How can an antibody cover an exposed hydrophobic patch while satisfying the charges beside it? This site on a DUF1653 domain-containing protein from Lishizhenia sets aromatic and aliphatic side chains next to acidic and basic groups, which are costly to bury without partners.

Target: MEHKVKDFPQYRRLFNGKSYYKITSSSEFVELQQVGEKWFCYQIKAAQYFEILRLNDMLETSDLYLEIPAQEYLTIEQQIAD

Starting antibody Fv: VH: QVQLQESGPGLVKPSETLSLTCTVSGGSISSSRSAWGWIRQPPGKGLEWIGSIFFNGSTNYNPSLKSRVTISVDTSKNQFSLKMNSMTAADTAVYYCAREVLNPVSPRLNINNFLLFYWGQGTLVTVSS VL: QSALTQPPSVSGAPGQRVAISCTGSSANIGADYEVHWYQQLPRTAPKLLIYGNSYRRSGVPDRFSGSQSGTSASLVITGLQPEDEADYFCQSQDRNTANVVFGTGTKVTVL

Predicted starting complex, target first:
């Protein structure tokens, strides 16, 4: 019954492909979010109640926040840098 | 993969207290920092939210039921529970437990908008003398 | 304290299109208060079908689609199949109380 809360970073994709996450600690993540044809990068330090709850959903709800290889995240991140 | 299972009596006498337990497997209530809910459905009718409990211990209850409902967590047993006092025939229903997940596509992190993402199979509770 | 209003039933032949409305108020349907849809097959628990107005849960066929406009939402099933015969519930949340609010439910019958 153990989940992988202490082995960071962890990478997730929302199953609809519109957001990618790099979870860097139990309280921090980066979101790459598609709006229209463009991607935006947000750094989140989860200090507020709902931020903490959302980060936990990313770790614990694999049907919604799909585990992905780091390379899949990096591919999207490179599009933002370009 | 989180799974939920309701347990408790199938028959309750009028005026008595219903006590149901939801056992969580495939995840830990204490480490999940999640929200958990109870929903009921009278036979042939619609869904009624009873209430929710959050990882910090706070609760939110349906105002029409609030005076007789208590939801609690027992992390040592990986369970959360529903108690409903003063049962009547109108309380006959299938009772479901669920794990609530924040809407992942909400544009704002501070918007309270939950999905009922994982459901138990439900347990029929009949109130009859 | 307000259920979302849905038609009690809709029906269609296989291959046809059906639409299910879900009507609320400014307190529970709008830009920041998105609508979710559940399918309930006979004698089973509801299952999340559509979330965030229009996003399908993994494994849901793309003949199911959702939309929201003003204080109303809609679930559309195109190419209706016999296995789509079920009860469908919309769900939102009240912006002031955080109460979970379900729709009244719609039975879809495949003719």
């Amino acid at each position: 019954m153990e989940h992988k809360v202490k082995d960071f970073p962890q990478y997730r994709r929302l199953f609809n492909g519109k957001s990618y996450y790099k979870i860097t600690s139990s309280s921090e993540f980066v979101e790459l979010q598609q709006v229209g044809e463009k991607w935006f990068c947000y750094q989140i330090k989860a200090a507020q109640y709902f931020e903490i709850l959302r980060l936990n959903d990313m770790l614990e709800t694999s049907d919604l926040y799909l585990e992905i290889p780091a390379q899949e995240y990096l591919t999207i991140e490179q599009q933002i840098a370009d | 993969q989180v799974q939920l299972q309701e347990s408790g009596p199938g028959l309750v006498k009028p005026s008595e207290t219903l006590s149901l337990t939801c056992t969580v497997s495939g995840g830990s209530i204490s480490s999940s920092r999640s929200a958990w809910g109870w929903i009921r459905q009278p036979p042939g009718k619609g869904l009624e939210w009873i209430g929710s409990i959050f990882f910090n211990g706070s609760t939110n209850y349906n105002p029409s039921l609030k005076s007789r409902v208590t939801i609690s967590v027992d992390t040592s047993k990986n369970q959360f529970s529903l108690k409903m006092n003063s049962m009547t025939a109108a309380d006959t229903a299938v009772y479901y437990c669920a794990r609530e997940v924040l809407n992942p596509v909400s544009p704002r992190l501070n918007i309270n908008n939950f999905l009922l993402f994982y459901w138990g199979q439900g347990t029929l509770v009949t109130v009859s003398s | 304290q307000s259920a979302l209003t849905q038609p009690p039933s809709v029906s269609g032949a296989p291959g046809q299109r059906v639409a299910i409305s879900c009507t609320g108020s400014s307190a529970n349907i709008g830009a920041d208060y998105e609508v979710h849809w559940y399918q309930q097959l006979p004698r089973t628990a509801p299952k999340l079908l559509i979330y965030g107005n229009s996003y399908r849960r993994s494994g849901v066929p793309d003949r199911f689609s959702g939309s929201q406009s003003g204080t109303s939402a809609s679930l559309v099933i195109t190419g209706l199949q016999p296995e789509d015969e079920a009860d469908y519930f919309c769900q939102s949340q009240d912006r002031n109380t955080a109460n979970v609010v379900f729709g009244t439910g719609t039975k879809v019958t495949v003719l």

All structures and changes in binding here come from computation, not experiment. Antibody residues are marked VH or VL and numbered sequentially along each chain; unmarked residues are the target's. Each mutant is built on the running best, initially the starting Fv, and its replacements are kept only if it ranks better.

What does VH F55V do in CDR-H2?

It is predicted to weaken binding. The phenylalanine lies against Y49, I52 and L53 on a target helix, and valine is probably too short to span them. The mutant cannot be placed reliably, so its contacts are unknown.

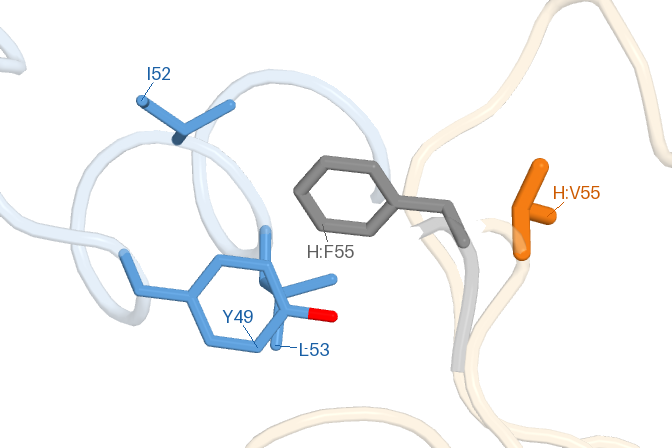
VH F55V, with the old side chain in gray, the new one in orange, and target Y49, I52 and L53 in blue. Here and below, any dashes link polar atoms that lie close in one sampled model; a bond that most other predictions lack is treated as absent in the text.

What about VH F55L with VH R99H and VL S58V?

This mutant ranks worse, and its binding mode is uncertain. Besides the CDR-H2 ring, it gives up a CDR-H3 arginine that forms a salt bridge with D57 and hydrogen bonds to the E60 backbone, and a CDR-L2 serine resting on F15. Histidine, shorter and mostly uncharged, seems a poor partner for D57, but any of the replacements could be responsible.

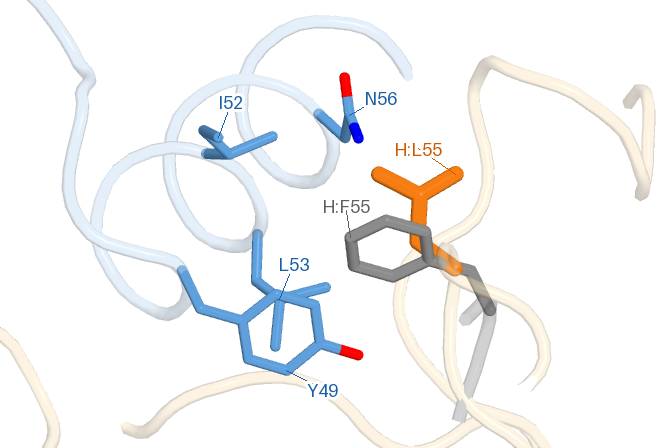
VH F55L beside target Y49, I52, L53 and N56.

How does VH V105Y fare in CDR-H3?

Predicted affinity is lower. Valine only grazes L14 and N16, and a bulky tyrosine may crowd the site or bend the antibody loop. There is no dependable model of the mutant to confirm this.

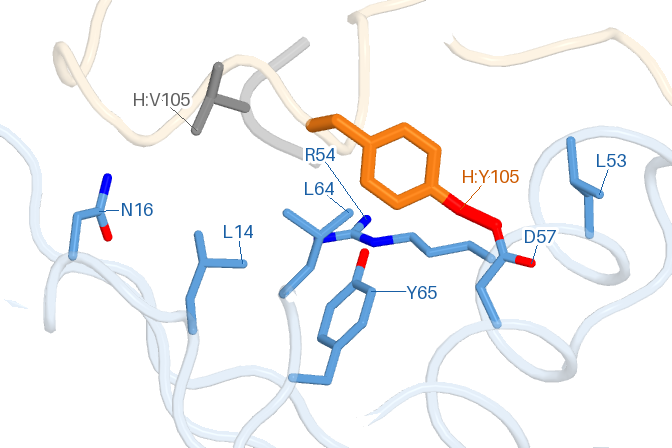
VH V105Y among target residues including L14, N16, L64 and Y65.

What happens when VH S34G, VH A35I and VH F117D are combined?

The set is predicted to be deleterious, with no clear pose. In CDR-H1 of the running best, the serine hydrogen bonds to target N56 and the alanine brushes L53, while the CDR-H3 phenylalanine covers T61, D63 and L64. Aspartate could repel D63, though the lost hydroxyl or bulkier isoleucine may matter too.

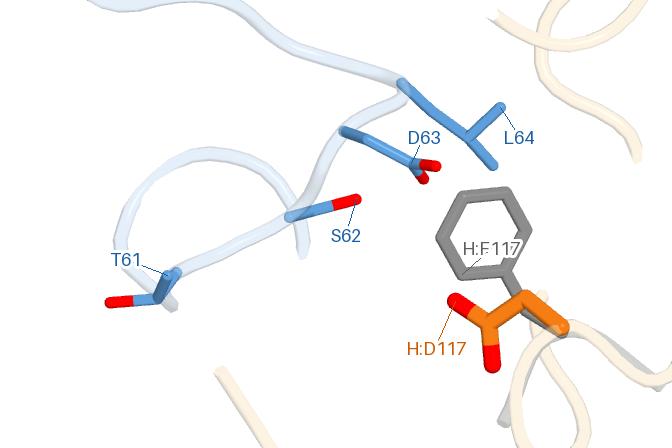
VH F117D with target T61, S62, D63 and L64.

And VH F54M with VH N112V and VH L115V?

Together they rank worse. The original side chains meet Y49, F50 and, faintly, L64, respectively. Losing the aromatic contact between CDR-H2 and Y49 is a plausible cost, but the new complex is too uncertain to interpret.

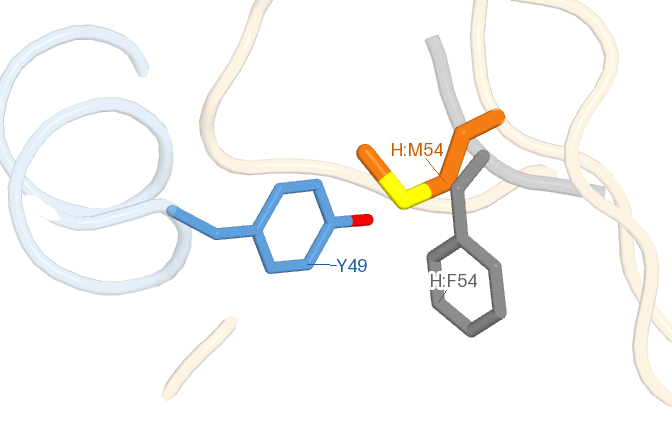
VH F54M near target Y49, with the mutant laid onto the earlier design's pose.

What comes of VH N56D, VH L102A and VL Y55W?

They are predicted to be about neutral. The CDR-H2 aspartate adds a hydrogen bond to Y49, and the CDR-L2 tryptophan reaches K18 as well as N16. In CDR-H3, alanine retains contact with F50 and R54 and the backbone bond to D57 but loses L53, while VH N103 loses its backbone bond to R54. Gains and losses may cancel, and nothing is carried forward.

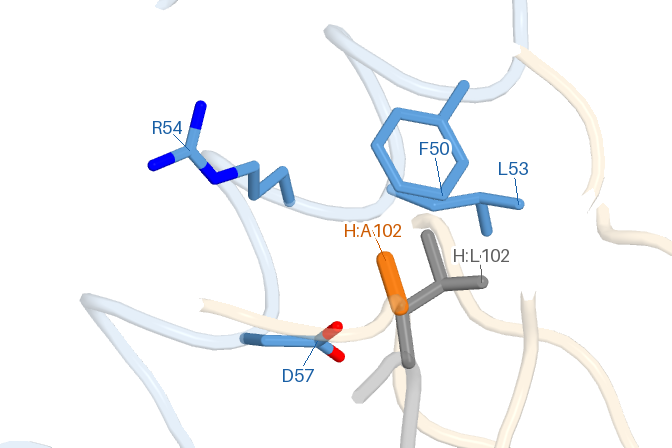
VH L102A with target F50, L53, R54 and D57.

What does VH F117L do on its own?

It ranks far better and becomes the running best. Leucine keeps the contacts with T61 and L64 without pressing on D63. Elsewhere, VH R99 gains a salt bridge with E60 and VH Y118 settles against D63, although the hydrogen bonds from VH S34 and VH N103 disappear, as does the VL Y51 contact with F15. A smaller, still hydrophobic side chain may let CDR-H3 fit the acidic edge better.

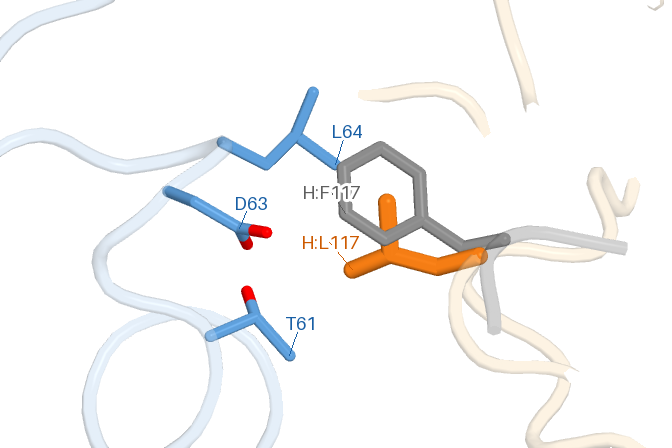
VH F117L beside target T61, D63 and L64.

How do VH E100N, VH N110R and VH F114W affect CDR-H3?

Predicted affinity is far lower, and no trustworthy pose emerges. The glutamate and asparagine only skim D57 and F50, respectively, whereas the phenylalanine rests on L53. Tryptophan may be too large there, or the shift toward positive charge may disturb the loop.

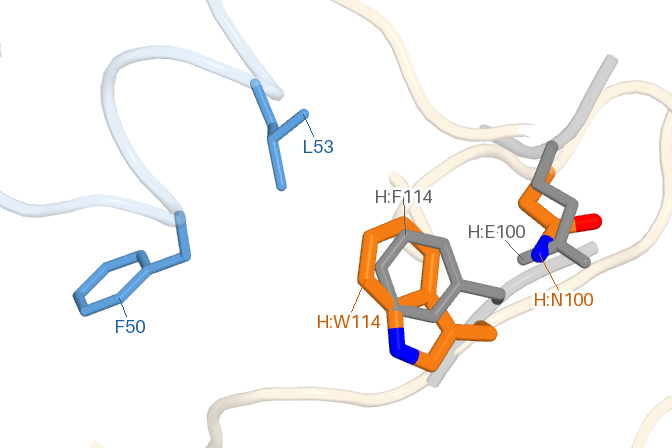
VH F114W and VH E100N with target F50 and L53.

What about VH N56D alongside VH E100I and VH L109R?

This combination is predicted to strengthen binding and becomes the running best. The aspartate again hydrogen bonds to Y49, and nearby VH F54 gains contact with L53. Isoleucine, like the glutamate before it, scarcely meets D57, but removing a negative charge there may ease repulsion. The arginine finds no stable partner where leucine brushed F50. No single replacement can take the credit.

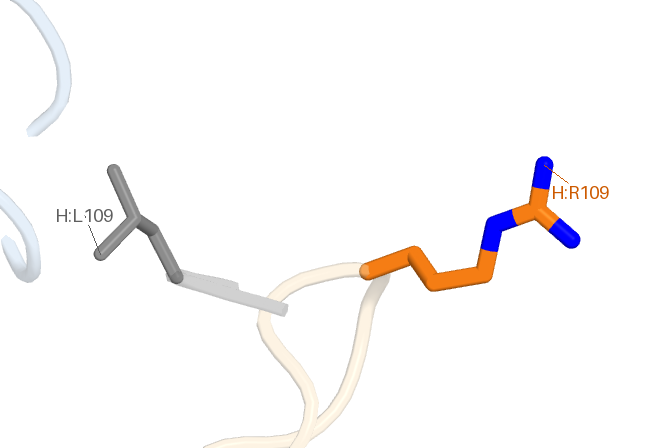
VH L109R, with the old binder laid onto the new pose and no target residue close enough to draw.

How does VH F54V compare?

It ranks about the same and is not kept. Valine preserves the contacts with Y49 and L53, suggesting that a ring is dispensable here. VH S34 regains its bond to target N56 and VH A35 meets L53, but VH D56 leaves Y49 and VH P104 loses its backbone bond to R54.

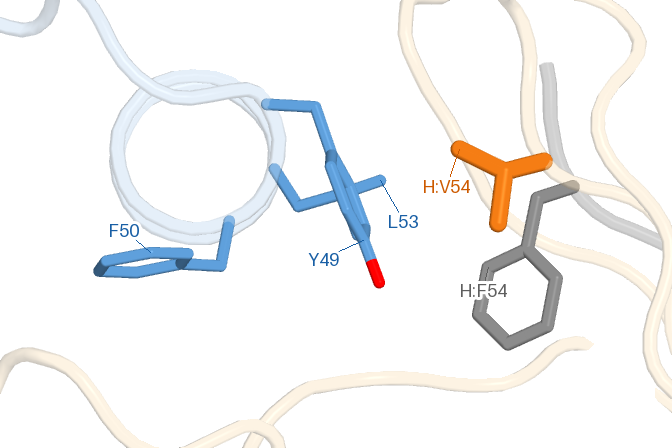
VH F54V with target Y49, F50 and L53.

What follows from VH S106A, VH N110D and VH I111T?

Predicted affinity is essentially unchanged, so the running best stands. None of these CDR-H3 positions holds the target steadily beforehand, and afterward only the aspartate grazes F50, which may explain the indifference. VL Y55 also loses contact with L14.

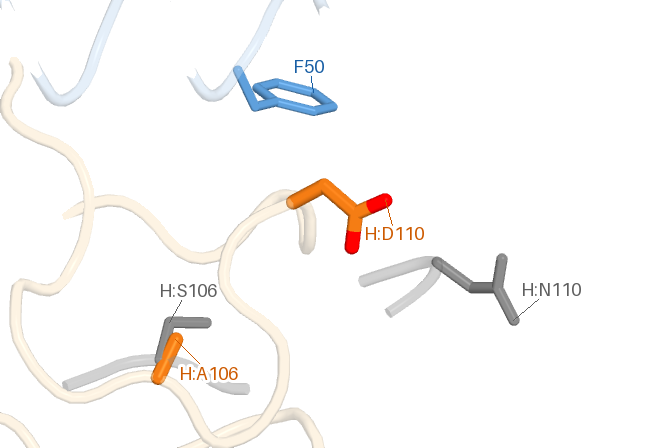
VH N110D and VH S106A with target F50, the old binder laid onto the new pose.

And from VH V101A, VH S106P and VH N112I?

The mutant ranks far worse. Alanine largely withdraws from D57, isoleucine still meets F50, and proline, like serine, has no steady partner. VH P104 and VH Y118 lose their hydrogen bonds to R54 and D63, and VH L117 leaves T61, while new contacts gather on F15. Such scattered changes suggest that CDR-H3 shifts, perhaps through proline's rigidity or the loss of valine's bulk.

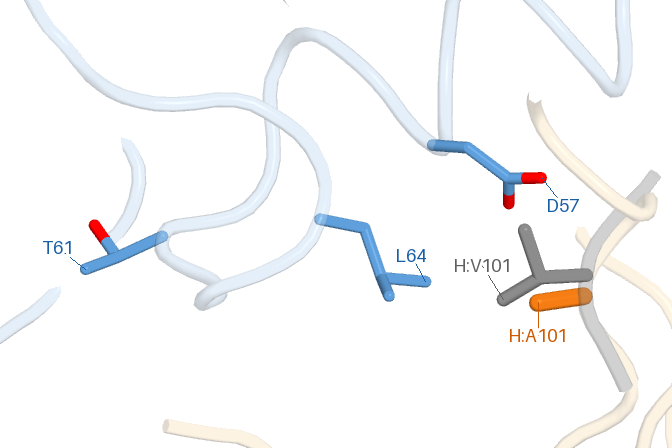
VH V101A with target D57, T61 and L64.

What is the effect of VH N110D, VH N113D and VL R57Y?

They are predicted to be beneficial and join the running best. In CDR-L2, tyrosine trades arginine's salt bridge with D63 for a hydrogen bond and lays its ring against D63 and L64. VH V101 also reaches L64, and VH N112 bonds to Y49 as VH D56 lets go. The new aspartates make little or no contact, so tyrosine is a tempting explanation, though it is never tested alone.

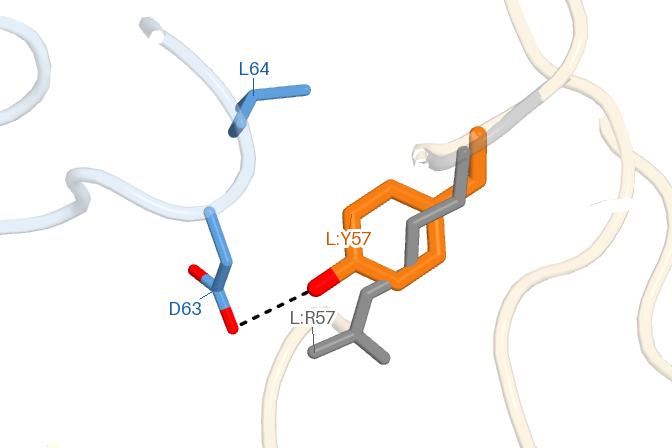
VL R57Y beside target D63 and L64.

How do VH S32R, VH R109K and VL R56G fare?

They are predicted to weaken binding greatly. In the running best, VH S32 of CDR-H1 hydrogen bonds to target N56 and E60, and VH R109 now forms a salt bridge with E31. The replacements lose these links, leaving lysine against the like-charged R54, probably with less to offset the repulsion. Glycine drops light contacts with F15 and N16. The VH R99 bridge to E60 and the VH P104 bond to R54 also vanish.

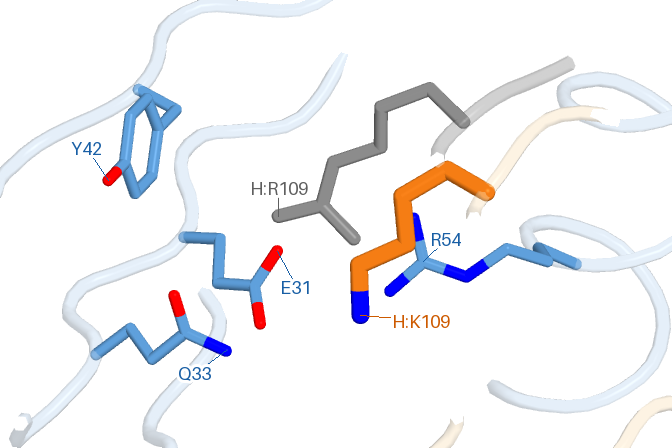
VH R109K with target E31, Q33, Y42 and R54.

What does VH V105D do?

It ranks worse. Where valine lightly touches L14, S19 and Q33, aspartate hydrogen bonds to N16, and VL gains contacts with F15 and N16. However, VH S32 and VH R99 release E60, and VH P104 loses its bond to R54. Since tyrosine also ranks worse here, a compact nonpolar residue may best preserve the loop's seating.

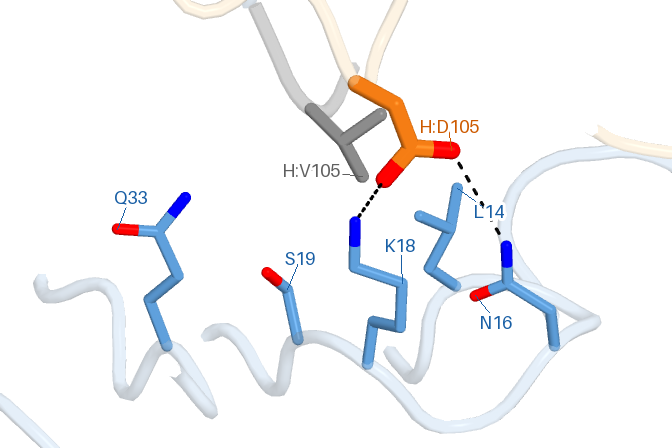
VH V105D with target L14, N16, K18, S19 and Q33.

Which design ranks best overall?

It carries VH N56D, E100I, L109R, N110D, N113D and F117L, all on that chain, plus VL R57Y. It ranks far better than the start, with a moderately confident predicted interface.

Final Fv: VH: QVQLQESGPGLVKPSETLSLTCTVSGGSISSSRSAWGWIRQPPGKGLEWIGSIFFDGSTNYNPSLKSRVTISVDTSKNQFSLKMNSMTAADTAVYYCARIVLNPVSPRRDINDFLLLYWGQGTLVTVSS VL: QSALTQPPSVSGAPGQRVAISCTGSSANIGADYEVHWYQQLPRTAPKLLIYGNSYRYSGVPDRFSGSQSGTSASLVITGLQPEDEADYFCQSQDRNTANVVFGTGTKVTVL

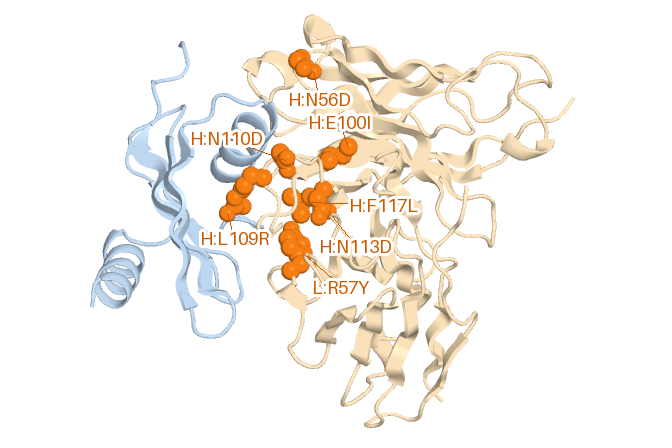
The whole final complex, with the target in pale blue, the binder in pale orange, and side chains that differ from the start as orange spheres.

So what does this target want from a binder?

The predictions favor hydrophobic cover for the helix bearing Y49, F50, I52 and L53: an aromatic ring at VH 55, phenylalanine or valine at VH 54, and support from VH L102. Around L64 they favor VH V101, VH P104 and, most clearly, leucine over phenylalanine at VH 117. The acidic groups have polar partners in the best model: VH R99 for D57 and E60, VH S32 for E60, VH R109 for E31, and VH Y118 and VL Y57 for D63.

The predictions argue against valine at VH 55 and tyrosine or aspartate at VH 105. With less certainty, since those replacements come in groups, they also disfavor an acid facing D63 and changes that unsettle the CDR-H3 hydrogen bonds, even when new contacts appear around F15.